Picture a small binder of 79 residues resting on a bacterial nucleotidyltransferase family protein, or perhaps on one domain of it. How does it hold on? Its first strand lies alongside a target strand, and the backbones of F8, K10 and S12 hydrogen-bond with the backbones of the target's G89, Q87 and V85. The side chains of W7, F8, I9 and L11 cover a largely greasy surface that includes the target's P68, L72, I86 and V88. At one end, K4 in a loop meets the target's F65 and G66. At the other, the second helix brings E69 to the target's K81, and K73 to D78. Every structure and every binding effect described here comes from computation, not from the bench.

The target's sequence: MSEPKLRPEFRDVLSEFINGKVEFLVVGAHAMAAHRQPRYTQDLDLWVRPVSENAERVWRALAQFGAPLNDLNITREDFCKPSNVIQVGLPPGRIDVICSITGVDFDEAWPNRIQVEVDGLVVPILGREQLIQNKQSTGRPKDQIDVELLTQPPQPPK
The starting binder's sequence: EEKKENWFIKLSKTIGGNKLSVSKQGGIVTVRVNDEEFPFEAKDKKELEEVVDKLTKEHKDVDESSLREFKEKILKIIQ

Start on the first strand and the second helix. What happens if L11 becomes a smaller aliphatic residue and K73 loses its charge, as L11V/K73T? Predicted affinity stays about the same, so the starting design remains the best design so far. L11 touches the target's I74, N84 and I86, while V11 keeps only I74. K73 gives up its salt bridge with D78 and its hydrogen bond to the backbone of N73, and T73 finds no lasting replacement. V11 is still greasy, which may help it to stay acceptable beside I74.

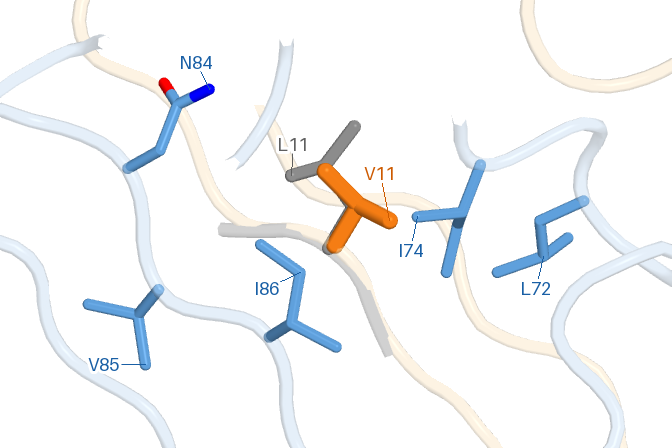
L11V near the target's L72, I74, N84, V85 and I86, with the old side chain gray, the new one orange and the target's residues blue. These views use one predicted model apiece and draw its polar contacts as dashes; the discussion ignores those that don't recur across predictions.

Now consider the neighboring aromatic residue. What would F8N/Q25V do, with one change on each of the first two strands? This variant is predicted to impair binding, and the starting design stays in place. F8 lies across the target's Q87, V88, G89, P91 and R94. N8 keeps the backbone pairing with G89 but otherwise touches only L90. Q25 was only near P91, and V25 has no steady contact. A likely reason is that small, polar asparagine covers this surface poorly, though the two changes were made together.

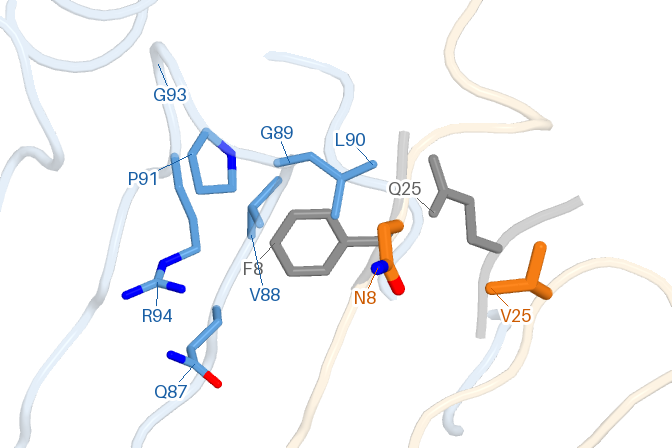
F8N and Q25V beside the target's Q87, V88, G89, L90, P91, G93 and R94.

Can two lysines be traded for less charged residues, as K3H/K76N? Predicted affinity is essentially unchanged, and the starting design is kept. In the loop, residue 3 sits at the fringe of the target's G66 before and after. On the second helix, residue 76 hydrogen-bonds to the target's N73 through its own backbone. That may be why the bond survives a new side chain.

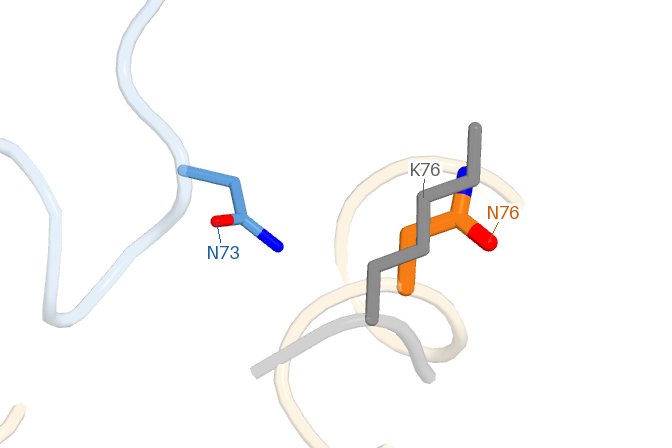
K76N at the target's N73.

What about the very tip of the chain, with E1Q/E2F? Binding is predicted to be about as strong as before, so neither change is carried forward. E1 only grazes the target's Q64 and F65, and E2 only grazes G66. Q1 and F2 settle against nothing. With so little contact at stake, a small effect is unsurprising.

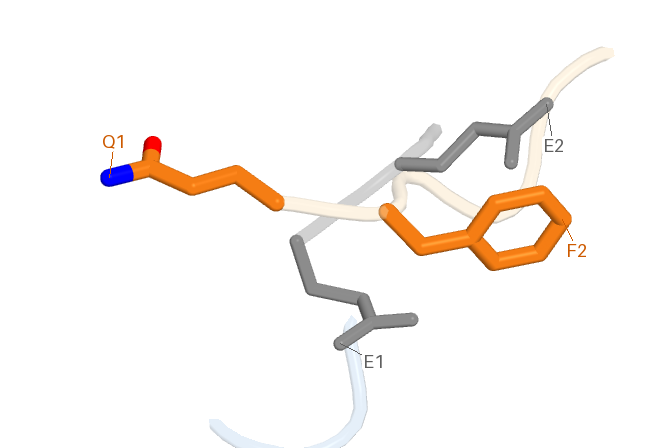
E1Q and E2F, with the old binder laid onto the new pose and no target residue close enough to be drawn.

Return to the strand and change two neighbors at once: how does F8H/I9F fare? Predicted affinity decreases sharply, and the starting design remains the reference. H8 retains the backbone pairing with G89 but loses the side-chain contacts of F8. F9 still meets the target's P68, L72 and V88, though not L69, and nearby L11 loses I74. The loss of greasy cover at position 8 probably contributes, but the larger ring at position 9 may also be to blame.

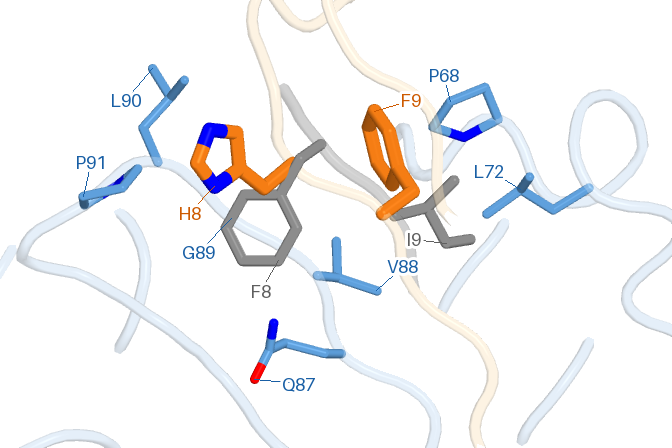
F8H and I9F near the target's P68, L72, Q87, V88, G89, L90 and P91.

Suppose the loop lysine becomes arginine and the residue near the far end of the chain becomes proline: K4R/I78P. This variant is predicted to improve binding, and it becomes the best design so far, so R4 and P78 are carried forward. R4 keeps K4's contacts with F65 and G66 and adds a salt bridge with the target's D12. P78 touches N70, where I78 had no steady contact. The added charge pairing is a plausible help, but nothing here separates it from the proline.

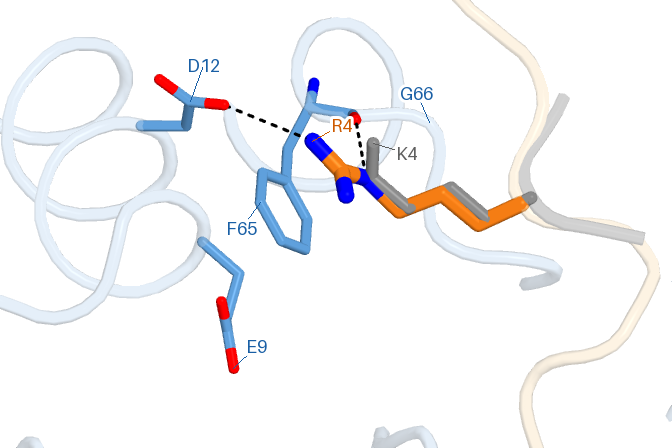
K4R near the target's E9, D12, F65 and G66.

With R4 in place, what follows from R4H/I9T? Binding is predicted to be impaired, and R4 and I9 stay. H4 has no steady contact, so the links to D12, F65 and G66 all go. T9 keeps P68 and L72 but loses L69 and V88. Threonine is smaller and more polar than isoleucine, which may suit this greasy patch less well. The loss at position 4 could matter just as much.

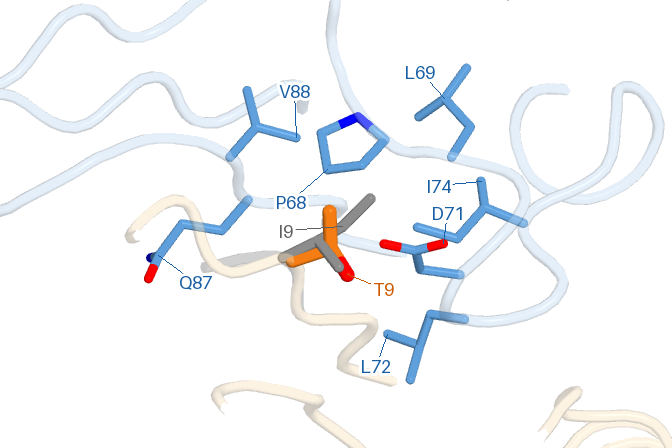
I9T near the target's P68, L69, D71, L72, I74, Q87 and V88.

Do two more lysines need their charge? Try K24M/K73I, on the second strand and the second helix. The prediction hardly moves, and the best design so far keeps both lysines. M24 still lies against the target's D71 and L72. I73 loses both the salt bridge with D78 and the hydrogen bond to the backbone of N73, and E69 drops its salt bridge with K81. Meanwhile P78 gains contacts with L72 and N73, which may offset part of the loss.

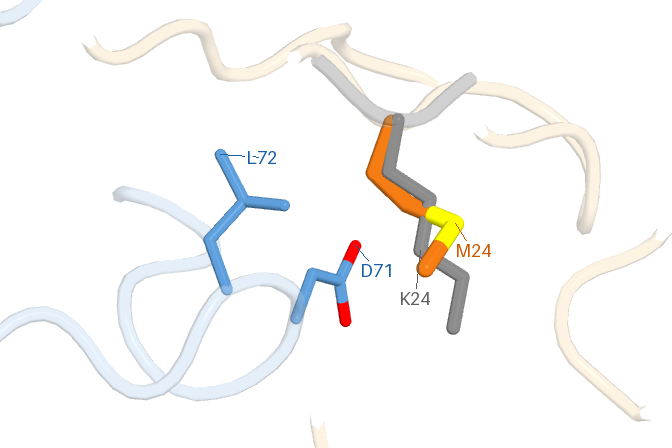
K24M over the target's D71 and L72.

What if position 4 turns greasy while position 11 turns more polar, in R4L/L11T? Predicted affinity decreases, and the best design so far is unchanged. L4 touches G66 but cannot form the salt bridge with D12. T11 merely skirts the target's L72, V85 and I86, where L11 was firmly against I74, N84 and I86. Lost charge at one site and lost greasy contact at the other are both reasonable suspects.

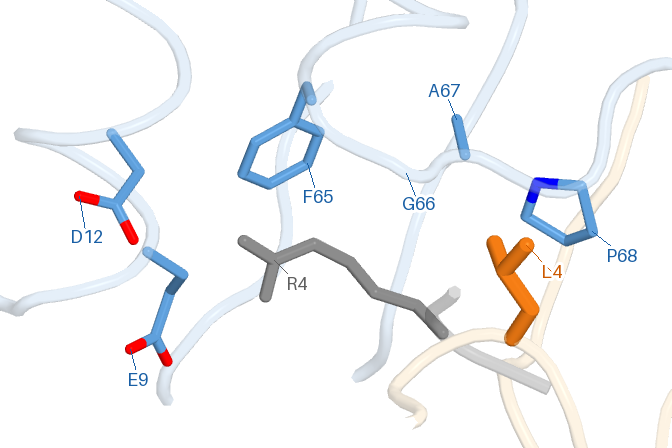
R4L near the target's E9, D12, F65, G66, A67 and P68.

Is a slightly smaller greasy residue enough at position 9? The variant is I9V/S23I. It is predicted to bind about as well as the best design so far, which is retained. V9 gives up L69 but keeps P68, L72 and V88, and also reaches I74. Residue 23, on the second strand, only brushes L72 either way. Valine probably serves because it is still aliphatic.

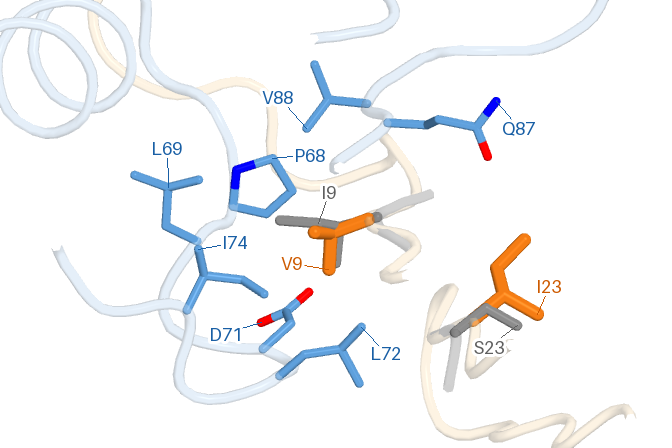
I9V and S23I near the target's P68, L69, D71, L72, I74, Q87 and V88.

Then what of a change in shape at position 11, with a charge added at 23: L11I/S23D? Predicted affinity is again about level, and L11 and S23 are kept. I11 holds on to I74 and I86 and exchanges N84 for D78. D23 stays at the margin of L72, as S23 did. One aliphatic side chain seems able to stand in for another here.

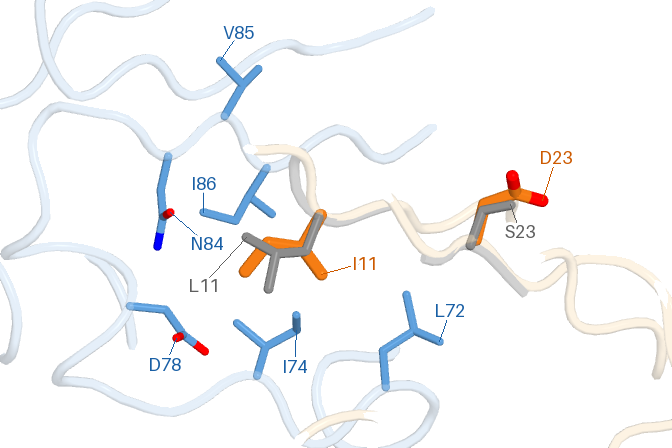
L11I and S23D near the target's L72, I74, D78, N84, V85 and I86.

Could leucine fill the place of isoleucine in I9L/K76N? The computed effect is close to nil, so the best design so far stands. L9 keeps P68, L72 and V88. R4 leaves D12 and F65 and forms a salt bridge with the target's D71 instead, while N76 sits more loosely by N73 than K76 did. One acidic partner replacing another may help to keep the balance.

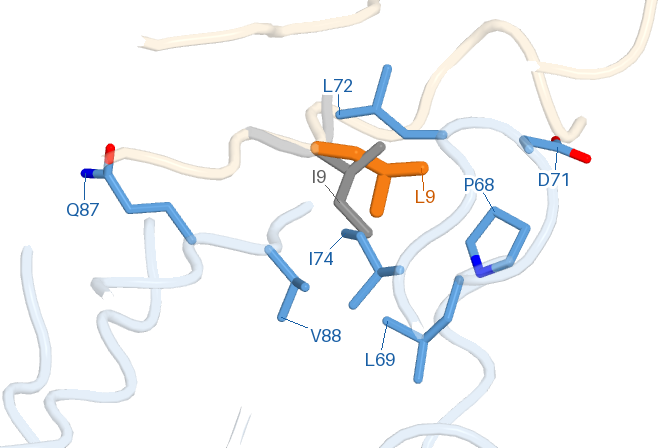
I9L near the target's P68, L69, D71, L72, I74, Q87 and V88.

Does position 4 need arginine itself, or will lysine do? Take E1D/R4K. Binding is predicted to stay about where it was, and E1 and R4 remain. K4 still covers F65 and G66 but loses the salt bridge with D12, and D1 only skims Q64. Lysine keeps the positive charge, which may be enough beside acidic residues.

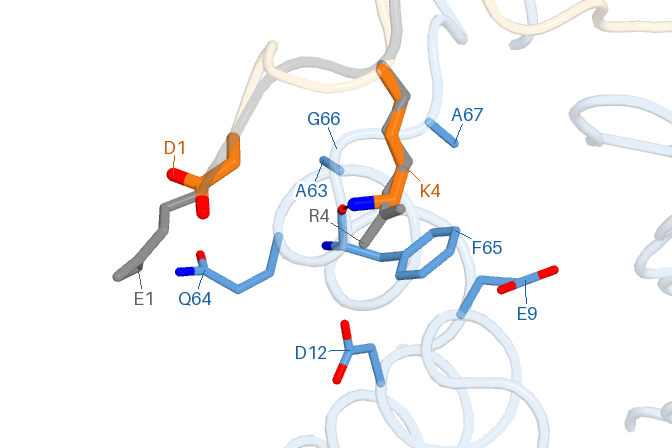
E1D and R4K near the target's E9, D12, A63, Q64, F65, G66 and A67.

How much do two residues at the margins matter, in E2Q/Q25H? No clear change in affinity is predicted, and neither change is adopted. E2 scarcely reaches G66, and Q2 makes no steady contact. Residue 25 stays on the fringe of P91 throughout. Neither site has much contact to lose.

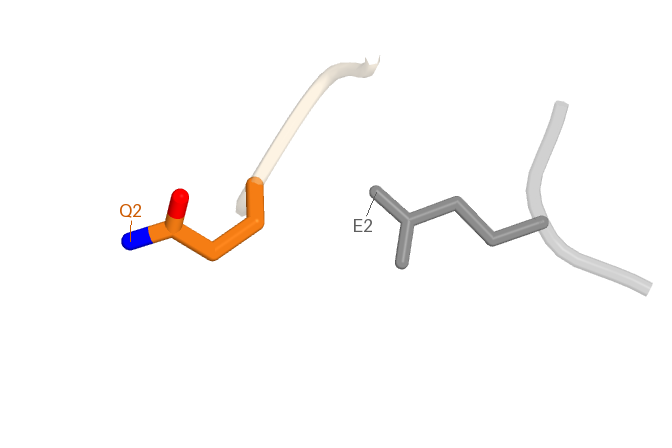
E2Q, with the old binder laid onto the new pose and no target residue close enough to be drawn.

What does a large ring bearing a hydroxyl do at position 9, in I9Y/Q25E? Predicted affinity falls heavily, and the best design so far is untouched. Y9 keeps P68 and L72 but loses L69 and V88, and R4 loses its contacts with D12 and F65. E25 remains at the edge of P91. Tyrosine is probably too bulky for a place that accepts smaller aliphatic residues, though E25 came with it.

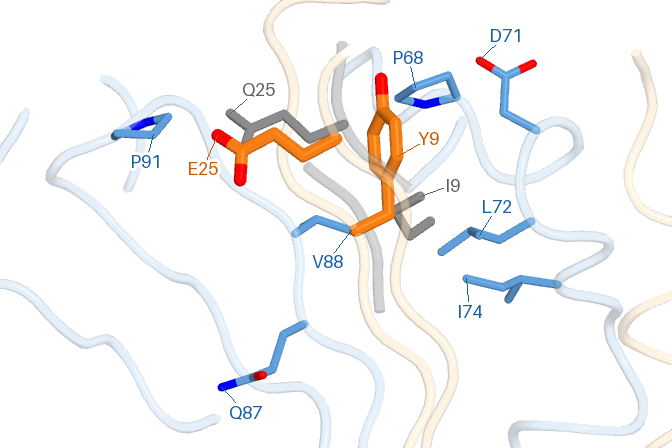
I9Y and Q25E near the target's P68, D71, L72, I74, Q87, V88 and P91.

Bring leucine back at position 9, and this time remove a charge from the second helix: I9L/E69N. Where does that lead? To about the same predicted affinity, with I9 and E69 kept. L9 meets P68, D71, L72 and V88, and R4 again pairs with D71 rather than D12. N69 loses the salt bridge with K81 and only nears it. The contacts gained around L9 and R4 may make up for that.

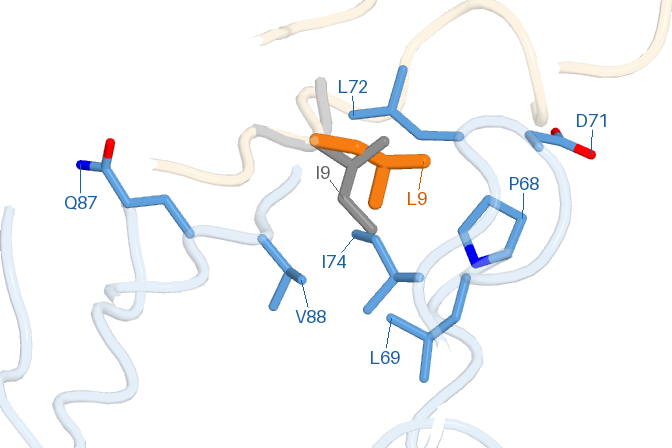
I9L, in the variant with E69N, near the target's P68, L69, D71, L72, I74, Q87 and V88.

What if two mild substitutions are paired, as R4K/I9V? Binding is predicted to be much as before, and the best design so far holds its place. V9 keeps P68, L72 and V88. K4, however, shows no steady contact at all, so the contacts alone do not explain why nothing is lost. Its positive charge near acidic residues may still count for something.

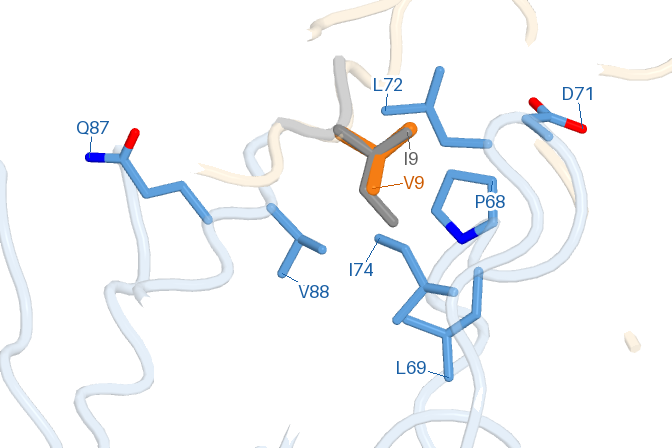
I9V, in the variant with R4K, near the target's P68, L69, D71, L72, I74, Q87 and V88.

Next, E2V/K13R: does a greasier tip or a different basic residue on the first strand help? Neither help nor harm is predicted, and E2 and K13 stay. V2 just reaches F65 and G66. R13 keeps S83 but lies close to the target's K81, and two positive charges repel. That may cancel any benefit of the longer side chain.

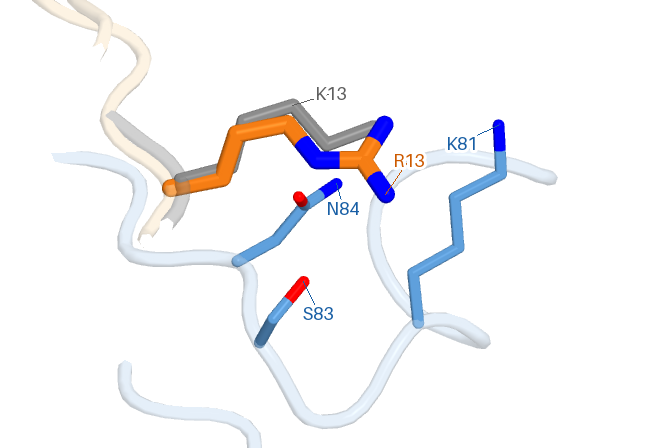
K13R near the target's K81, S83 and N84.

Finally, what can E1Q/L48K do, when one change is at the chain's tip and the other is on the first helix, away from the target? This variant is predicted to improve binding, and Q1 and K48 are carried forward. Yet Q1 only comes near A63, and residue 48 has no steady contact before or after. The contacts do not explain the gain, and nothing shows which change brings it.

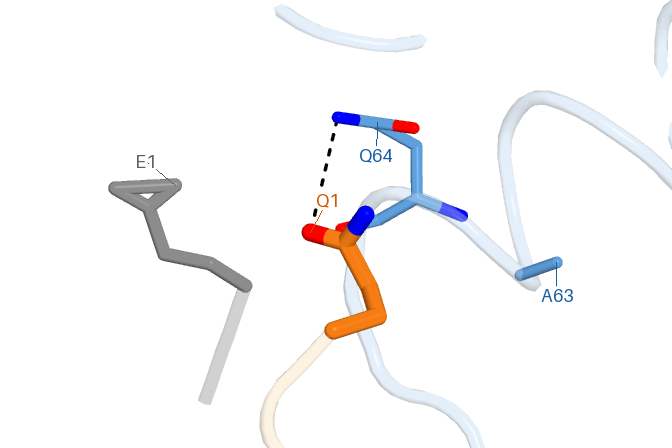
E1Q near the target's A63 and Q64.

The best design overall is therefore the starting binder with E1Q, K4R, L48K and I78P, and it is predicted to bind better than the start.

The final binder's sequence: QEKRENWFIKLSKTIGGNKLSVSKQGGIVTVRVNDEEFPFEAKDKKEKEEVVDKLTKEHKDVDESSLREFKEKILKIPQ

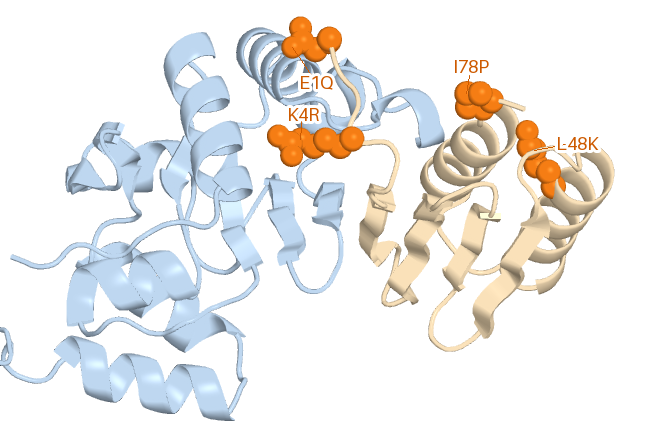
The whole final complex, with the target pale blue, the binder pale orange and the side chains that differ from the start as orange spheres.

So what does this target want from a binder? The predictions favor a strand that pairs with the target's backbone from V85 to G89 and turns greasy side chains toward its surface. Position 8 looks best as phenylalanine: asparagine and histidine both accompany losses, although each arrived with a second change. Position 9 wants a medium-sized aliphatic residue. Isoleucine, leucine and valine all serve, while variants with threonine, phenylalanine or tyrosine fare worse, again never alone. Position 11 accepts leucine, isoleucine or valine, and threonine is doubtful. W7 covers much of the same surface, but it was never changed, so its importance is untested.

At position 4, near the target's D12 and D71, a positive charge is the safer choice. Arginine and lysine come out about level, while histidine and leucine appear only in weaker variants. Arginine therefore cannot be given sole credit for the gain it shared with P78.

The salt bridges of the second helix look useful but not essential, since variants that lose those of K73 or E69 hold level. The edges at positions 2, 3, 23 and 25 offer little to gain by themselves. What the predictions advise against is a polar side chain where the strand meets greasy surface, a bulky ring at position 9, and the loss of positive charge at position 4.